The target was an acyl-CoA thioesterase from the Bacteroidota/Chlorobiota group: MGVAYHTHYLDYFEEARTEALRSVGLPYKSLEDGGIIMPVVEATLRYRASAYYDDLLEIETVFAELPRVRVPIDYTVRRTGEEAVLATGRVVLCFVDTERGRPVPAPEVVRAAFETAAEAA

The starting binder was a nanobody, numbered sequentially along its chain: QVQLQESGGGLVQAGGSLRLSCAASGTISRNYDFGWYRQAPGKERELVASINPKGVTDYADSVKGRFTISRDNAKNTVYLQMNSLKPEDTAVYYCAVRELAFGGYLRFSQYWGQGTQVTVSS

All structures and binding effects described here came from computation rather than measurement.

## Candidate 1: D33Y+R98L+F108I

With D33Y in CDR1 and R98L+F108I in CDR3, the nanobody ranked lower than the starting design. The changes removed two charges and exchanged aromatic and aliphatic character at position 108. Neither design could be placed reliably on the target, so contacts could not explain the result.

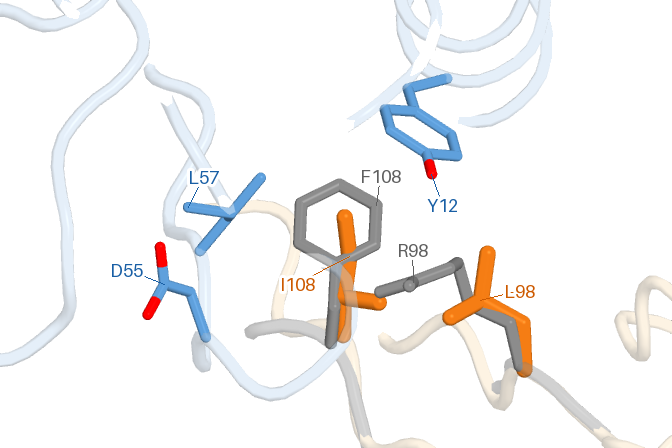
R98L+F108I near target Y12, D55 and L57, with the old binder overlaid on the new pose (old side chains gray, new ones orange, target residues blue). Throughout, dashed lines are the polar contacts of just the one model drawn; only those that persist from model to model count as bonds in the text.

## Candidate 2: D33E

D33E alone weakened predicted binding relative to the starting design. Glutamate kept the negative charge in CDR1 and extended it by one methylene group. The binding geometry remained uncertain, leaving no structural explanation, and the starting design stayed the running best.

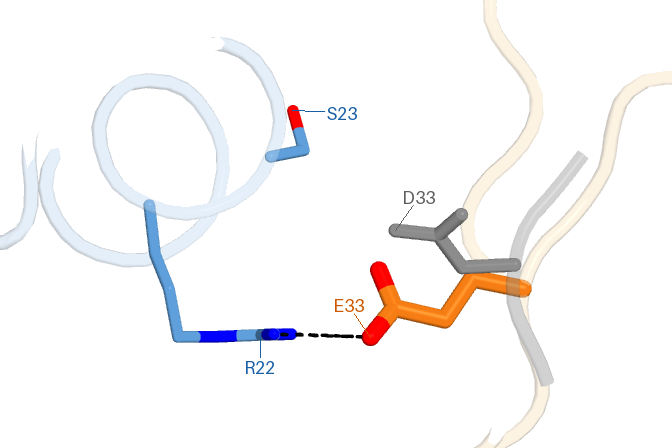
D33E beside target R22 and S23.

## Candidate 3: F102R+Q110L

Predicted binding was much stronger with the CDR3 pair F102R+Q110L, and this candidate became the running best. The nanobody now had a well-defined position on the target. Binder R102 rested against target A121, while the backbone of binder L110 hydrogen-bonded to that of I59, in a target strand.

Glutamine can make the same backbone bond, so any benefit from leucine was probably indirect, perhaps a nonpolar side chain helping CDR3 settle along the strand. Neither change was tested alone, so the gain belonged to the pair.

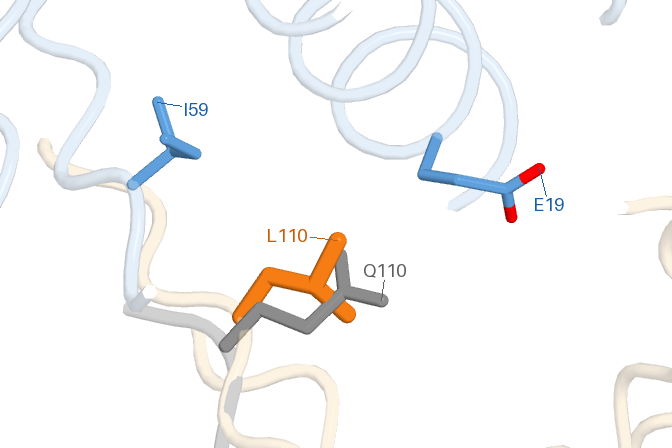
Q110L with target E19 and I59.

## Candidate 4: L100P+G103D+Y105F

Adding L100P+G103D+Y105F to the running best was predicted to impair binding severely. In CDR3, L100 had contacted target V24, and G103 had grazed target V62 and F63. Binder Y105 had made a backbone hydrogen bond with target F63 and lain against E65, L66, F114 and A118.

Afterward the placement was no longer reliable. Proline might have constrained the loop, or aspartate might have brought charge too near nonpolar residues, but neither effect could be separated from the loss of the tyrosine hydroxyl.

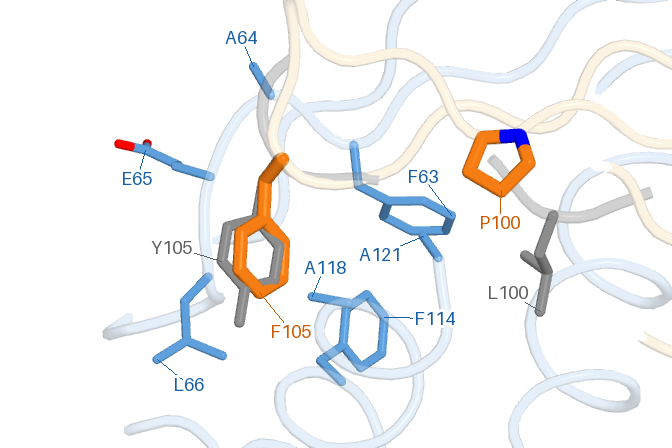
L100P+Y105F among target F63, L66, F114, A118 and A121.

## Candidate 5: G104M+L106Q

G104M+L106Q ranked far below the running best. Binder G104 had lightly brushed target V62, F63 and A64. Binder L106 had paired its backbone with target F63 and nestled against F63, F114, A117 and A118, a nonpolar patch spanning strand and helix.

The altered CDR3 gave no dependable model of the complex. A polar amide would plausibly suit that patch poorly, although replacing a flexible glycine with methionine could also have disturbed the loop.

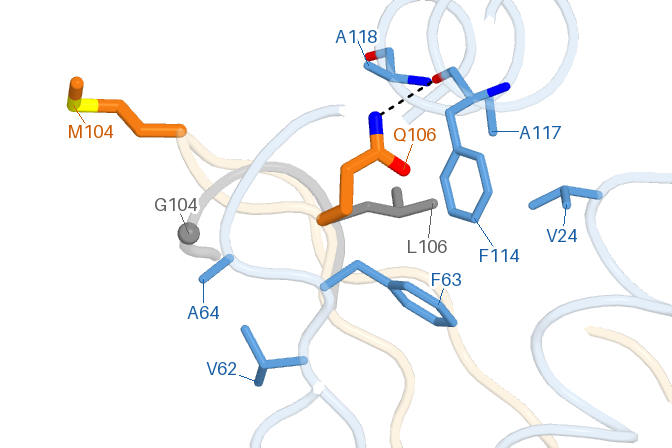
G104M+L106Q near target V62, F63, F114, A117 and A118.

## Candidate 6: R107H

The single CDR3 change R107H was expected to reduce affinity sharply. Arginine had lain against target E60 and V62 and formed a salt bridge with E60; with histidine, the nanobody's position became uncertain. Histidine is shorter and mostly uncharged at neutral pH, which suggested that this part of the target strand favored arginine's reach, its positive charge, or both.

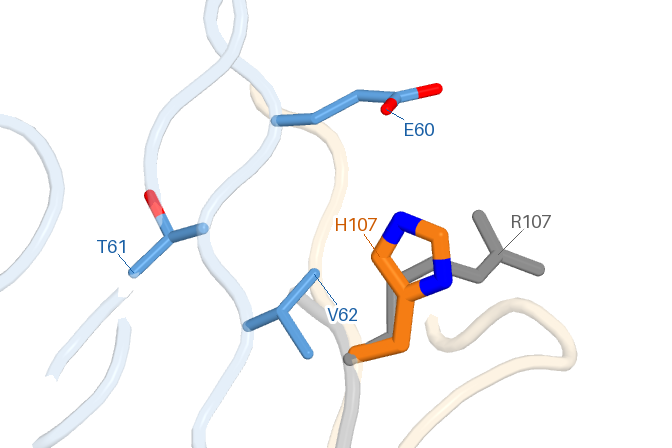
R107H alongside target E60, T61 and V62.

## Candidate 7: R102V+Y105V+F108V

Predicted binding was greatly reduced by R102V+Y105V+F108V. In the running best, binder R102 met target A121, and Y105 lay across a target loop and helix. Binder F108 contacted target helix residues E19, A20 and S23 as well as T61, with which it shared a backbone hydrogen bond.

No trustworthy arrangement emerged for the variant. The small valines may have covered too little surface, though no single change could be blamed.

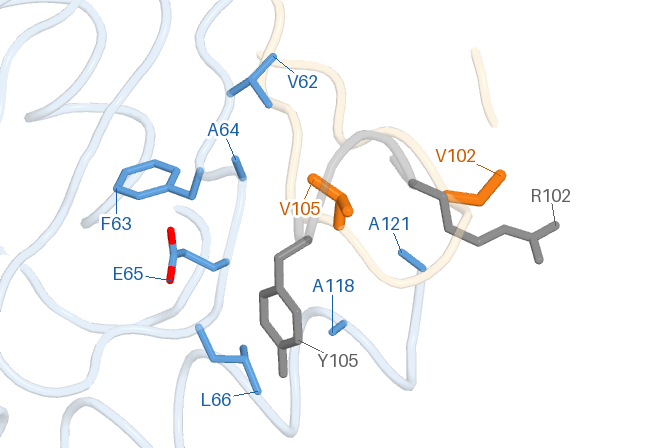
R102V+Y105V near target F63, E65, L66, A118 and A121.

## Candidate 8: D33E

D33E, now made in the design carrying F102R+Q110L, left predicted binding essentially unchanged and was not kept. Binder D33 had only skimmed target S23, and E33 found no lasting partner, consistent with a peripheral position. The same change had ranked lower in the starting design, so its effect appeared to depend on the surrounding sequence.

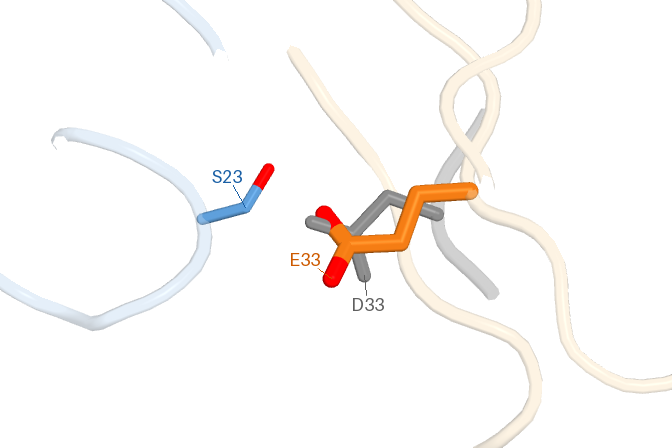
D33E next to target S23.

## Candidate 9: F108I+Y111W

The CDR3 combination F108I+Y111W ranked lower than the running best. Binder I108 kept the backbone bond to target T61 and contacted A20 and F63, but lost phenylalanine's contacts with E19 and S23. Binder W111 stayed against target E58 and added a hydrogen bond to it, while R102 lost its contact with target A121. The new bond apparently did not offset the altered fit elsewhere.

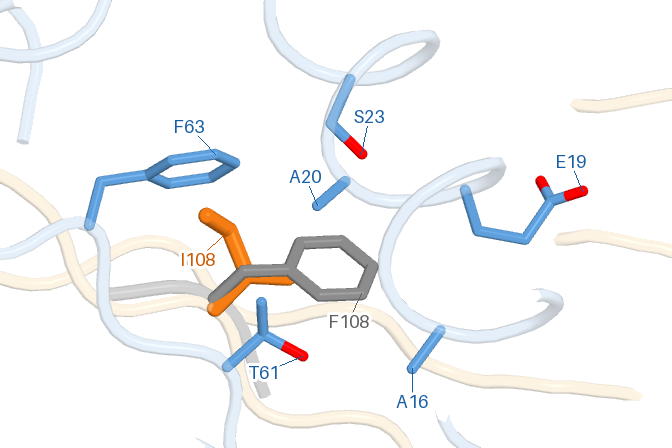
F108I among target E19, A20, S23, T61 and F63.

## Candidate 10: F108L

On its own, F108L was predicted to impair binding. Leucine preserved the backbone bond to target T61, but of the ring's packing partners it retained only A20. Elsewhere, binder L106 traded target A117 for V24, and binder Q1 reached target G81.

This isolated change suggested that hydrophobicity was not enough at position 108. A broad, flat ring seemed to span the space between the target's helix and strand better.

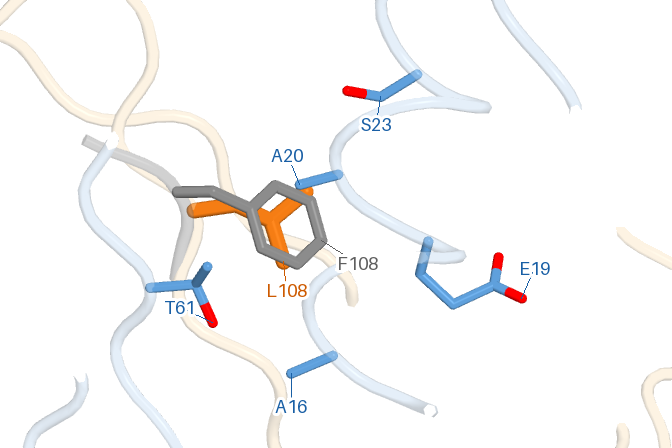
F108L with target A16, E19, A20, S23 and T61.

## Candidate 11: N31W+Y105V

N31W+Y105V made predicted binding much weaker. In CDR1, N31 had been at the edge of contact with target A120, and tryptophan merely brushed A120 and S23. Binder V105 kept the backbone bond to target F63 and the contacts with E65 and L66, but no longer reached F114 or A118. Binder R98 gained a hydrogen bond to target S23.

Lost helix contact was one possible cause, and a bulky tryptophan with little to lean on was another.

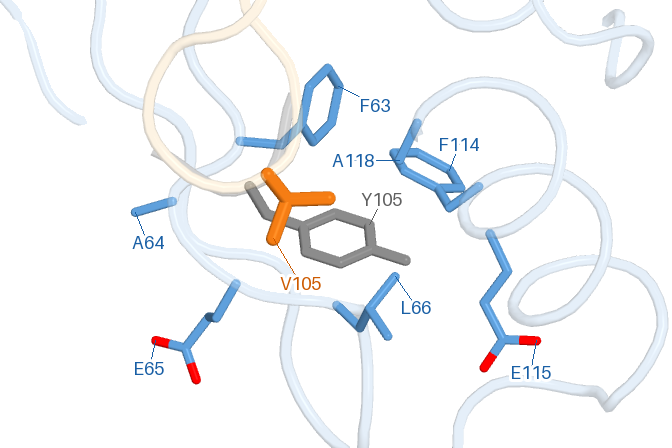
Y105V near target F63, E65, L66, F114 and A118.

## Candidate 12: N31T+D58T+R98T

Predicted binding improved with N31T+D58T+R98T, and all three changes entered the running best. Binder R98 had formed a salt bridge with target E19 but also sat near the positively charged target R22. T98 kept contact with E19 without that repulsion. In CDR2, D58T gave up a salt bridge to R22 for a glancing contact, while position 31 stayed marginal to target A120.

Binder D33 replaced F108 as a partner of target S23, and Y105 added target A64. Relief of repulsion may have outweighed the lost salt bridges, but the three changes were not tested separately.

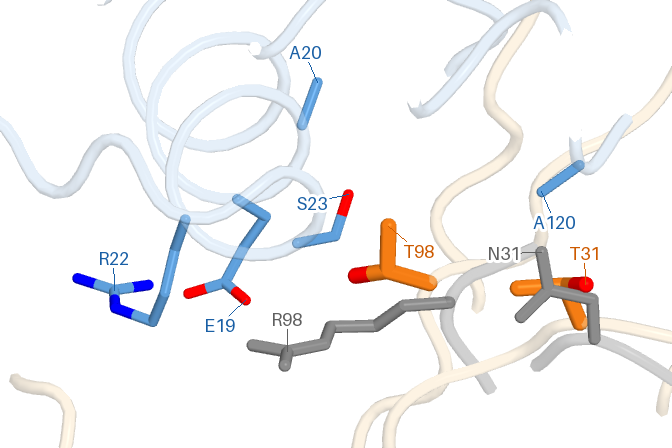
N31T+R98T with target E19, R22, S23 and A120.

## Candidate 13: L100F+R102L+Y105H

Against this new running best, L100F+R102L+Y105H ranked far lower. Binder L100 had been touching target A121, R102 had no persistent partner, and Y105 had its backbone bond to target F63 and contacts with A64, E65, L66, F114 and A118.

The variant could not be positioned with confidence. Extra bulk at 100 or a more polar ring at 105 might have unsettled CDR3, but the cause remained unresolved.

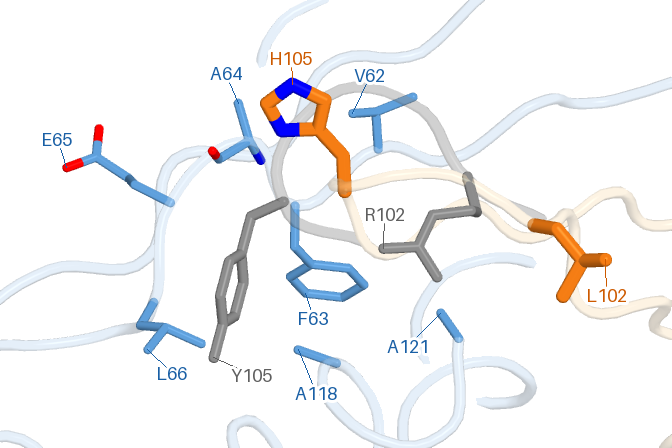
R102L+Y105H near target F63, A64, L66, A118 and A121.

## Candidate 14: R102L+Y105P

With R102L+Y105P, predicted binding was about the same, and the running best stood. Binder P105 contacted target V62 in place of tyrosine's partners and lost the backbone bond to F63, consistent with proline's lack of an amide hydrogen. L102 only grazed target A121, which binder L100 no longer contacted.

Meanwhile, binder R30 gained a hydrogen bond to the backbone of target A120, and L110 met target E15, possibly in compensation. Tyrosine at 105 was therefore not indispensable, a reason for caution in blaming earlier losses on that position alone.

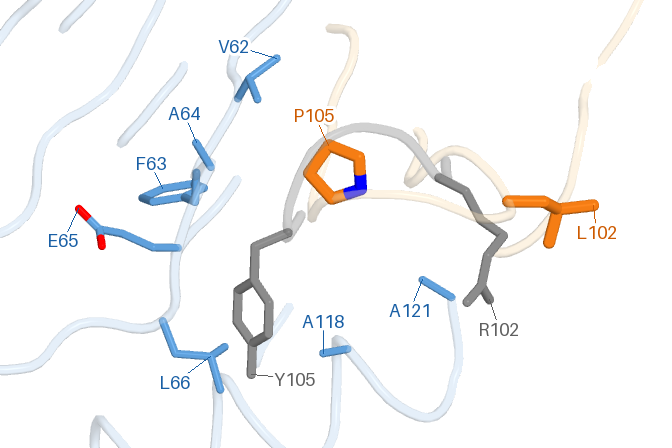
R102L+Y105P beside target V62, F63, L66 and A121.

## Candidate 15: T98L

T98L was expected to enhance affinity and was carried forward. Like threonine, leucine lay against target E19. Elsewhere, binder S109 gained a hydrogen bond to target E58, and D33 lost its contact with target S23.

Leucine may have fitted the aliphatic part of E19 better while keeping positive charge away from target R22, although its unchanged partner left this an inference. L98 had also appeared in the lower-ranking first candidate, but alongside other changes and without a defined interface.

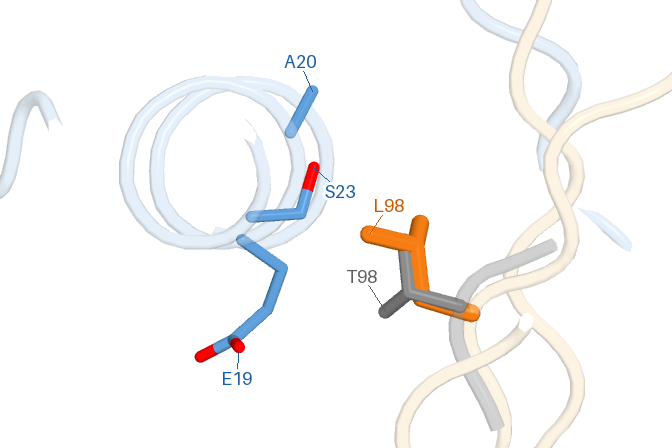
T98L with target E19, A20 and S23.

## The resulting design

Candidate 15 was the best overall. It carried N31T+D58T+R98L+F102R+Q110L relative to the start, ranked far higher, and had a confidently predicted interface.

Its sequence was: QVQLQESGGGLVQAGGSLRLSCAASGTISRTYDFGWYRQAPGKERELVASINPKGVTTYADSVKGRFTISRDNAKNTVYLQMNSLKPEDTAVYYCAVLELARGGYLRFSLYWGQGTQVTVSS

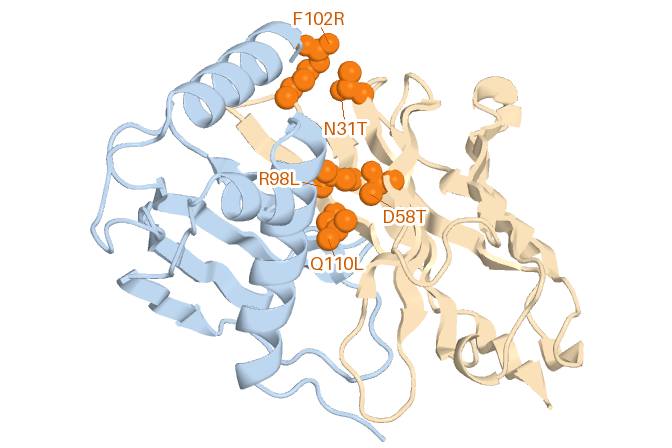
The whole final complex, with the target pale blue, the binder pale orange and side chains that differ from the start as orange spheres.

## What the predictions favored

The predictions favored a CDR3 running along the target strand, with binder L106, F108 and L110 making backbone hydrogen bonds to target F63, T61 and I59, respectively. Nonpolar side chains suited these alternating positions. Single changes gave the clearest preferences: an aromatic ring at 108, a long positive side chain at 107 facing target E60, and leucine over threonine at 98 beside target E19.

Around this core, binder Y105 covered the target loop and helix near L66 and F114, though it was replaceable in one combination. Binder S109 and Y111 supplied hydrogen bonds to target E58. In the framework, Y37 hydrogen-bonded to target E19, R45 formed a salt bridge with target E15, and L47 rested on target R22; none of these three was varied.

The predictions disfavored histidine at 107, smaller aliphatic residues at 108, and most combined changes across positions 100 to 106, including those that put polar groups near the nonpolar patch around target F63. More tentatively, they argued against positive charge at 98, close to target R22.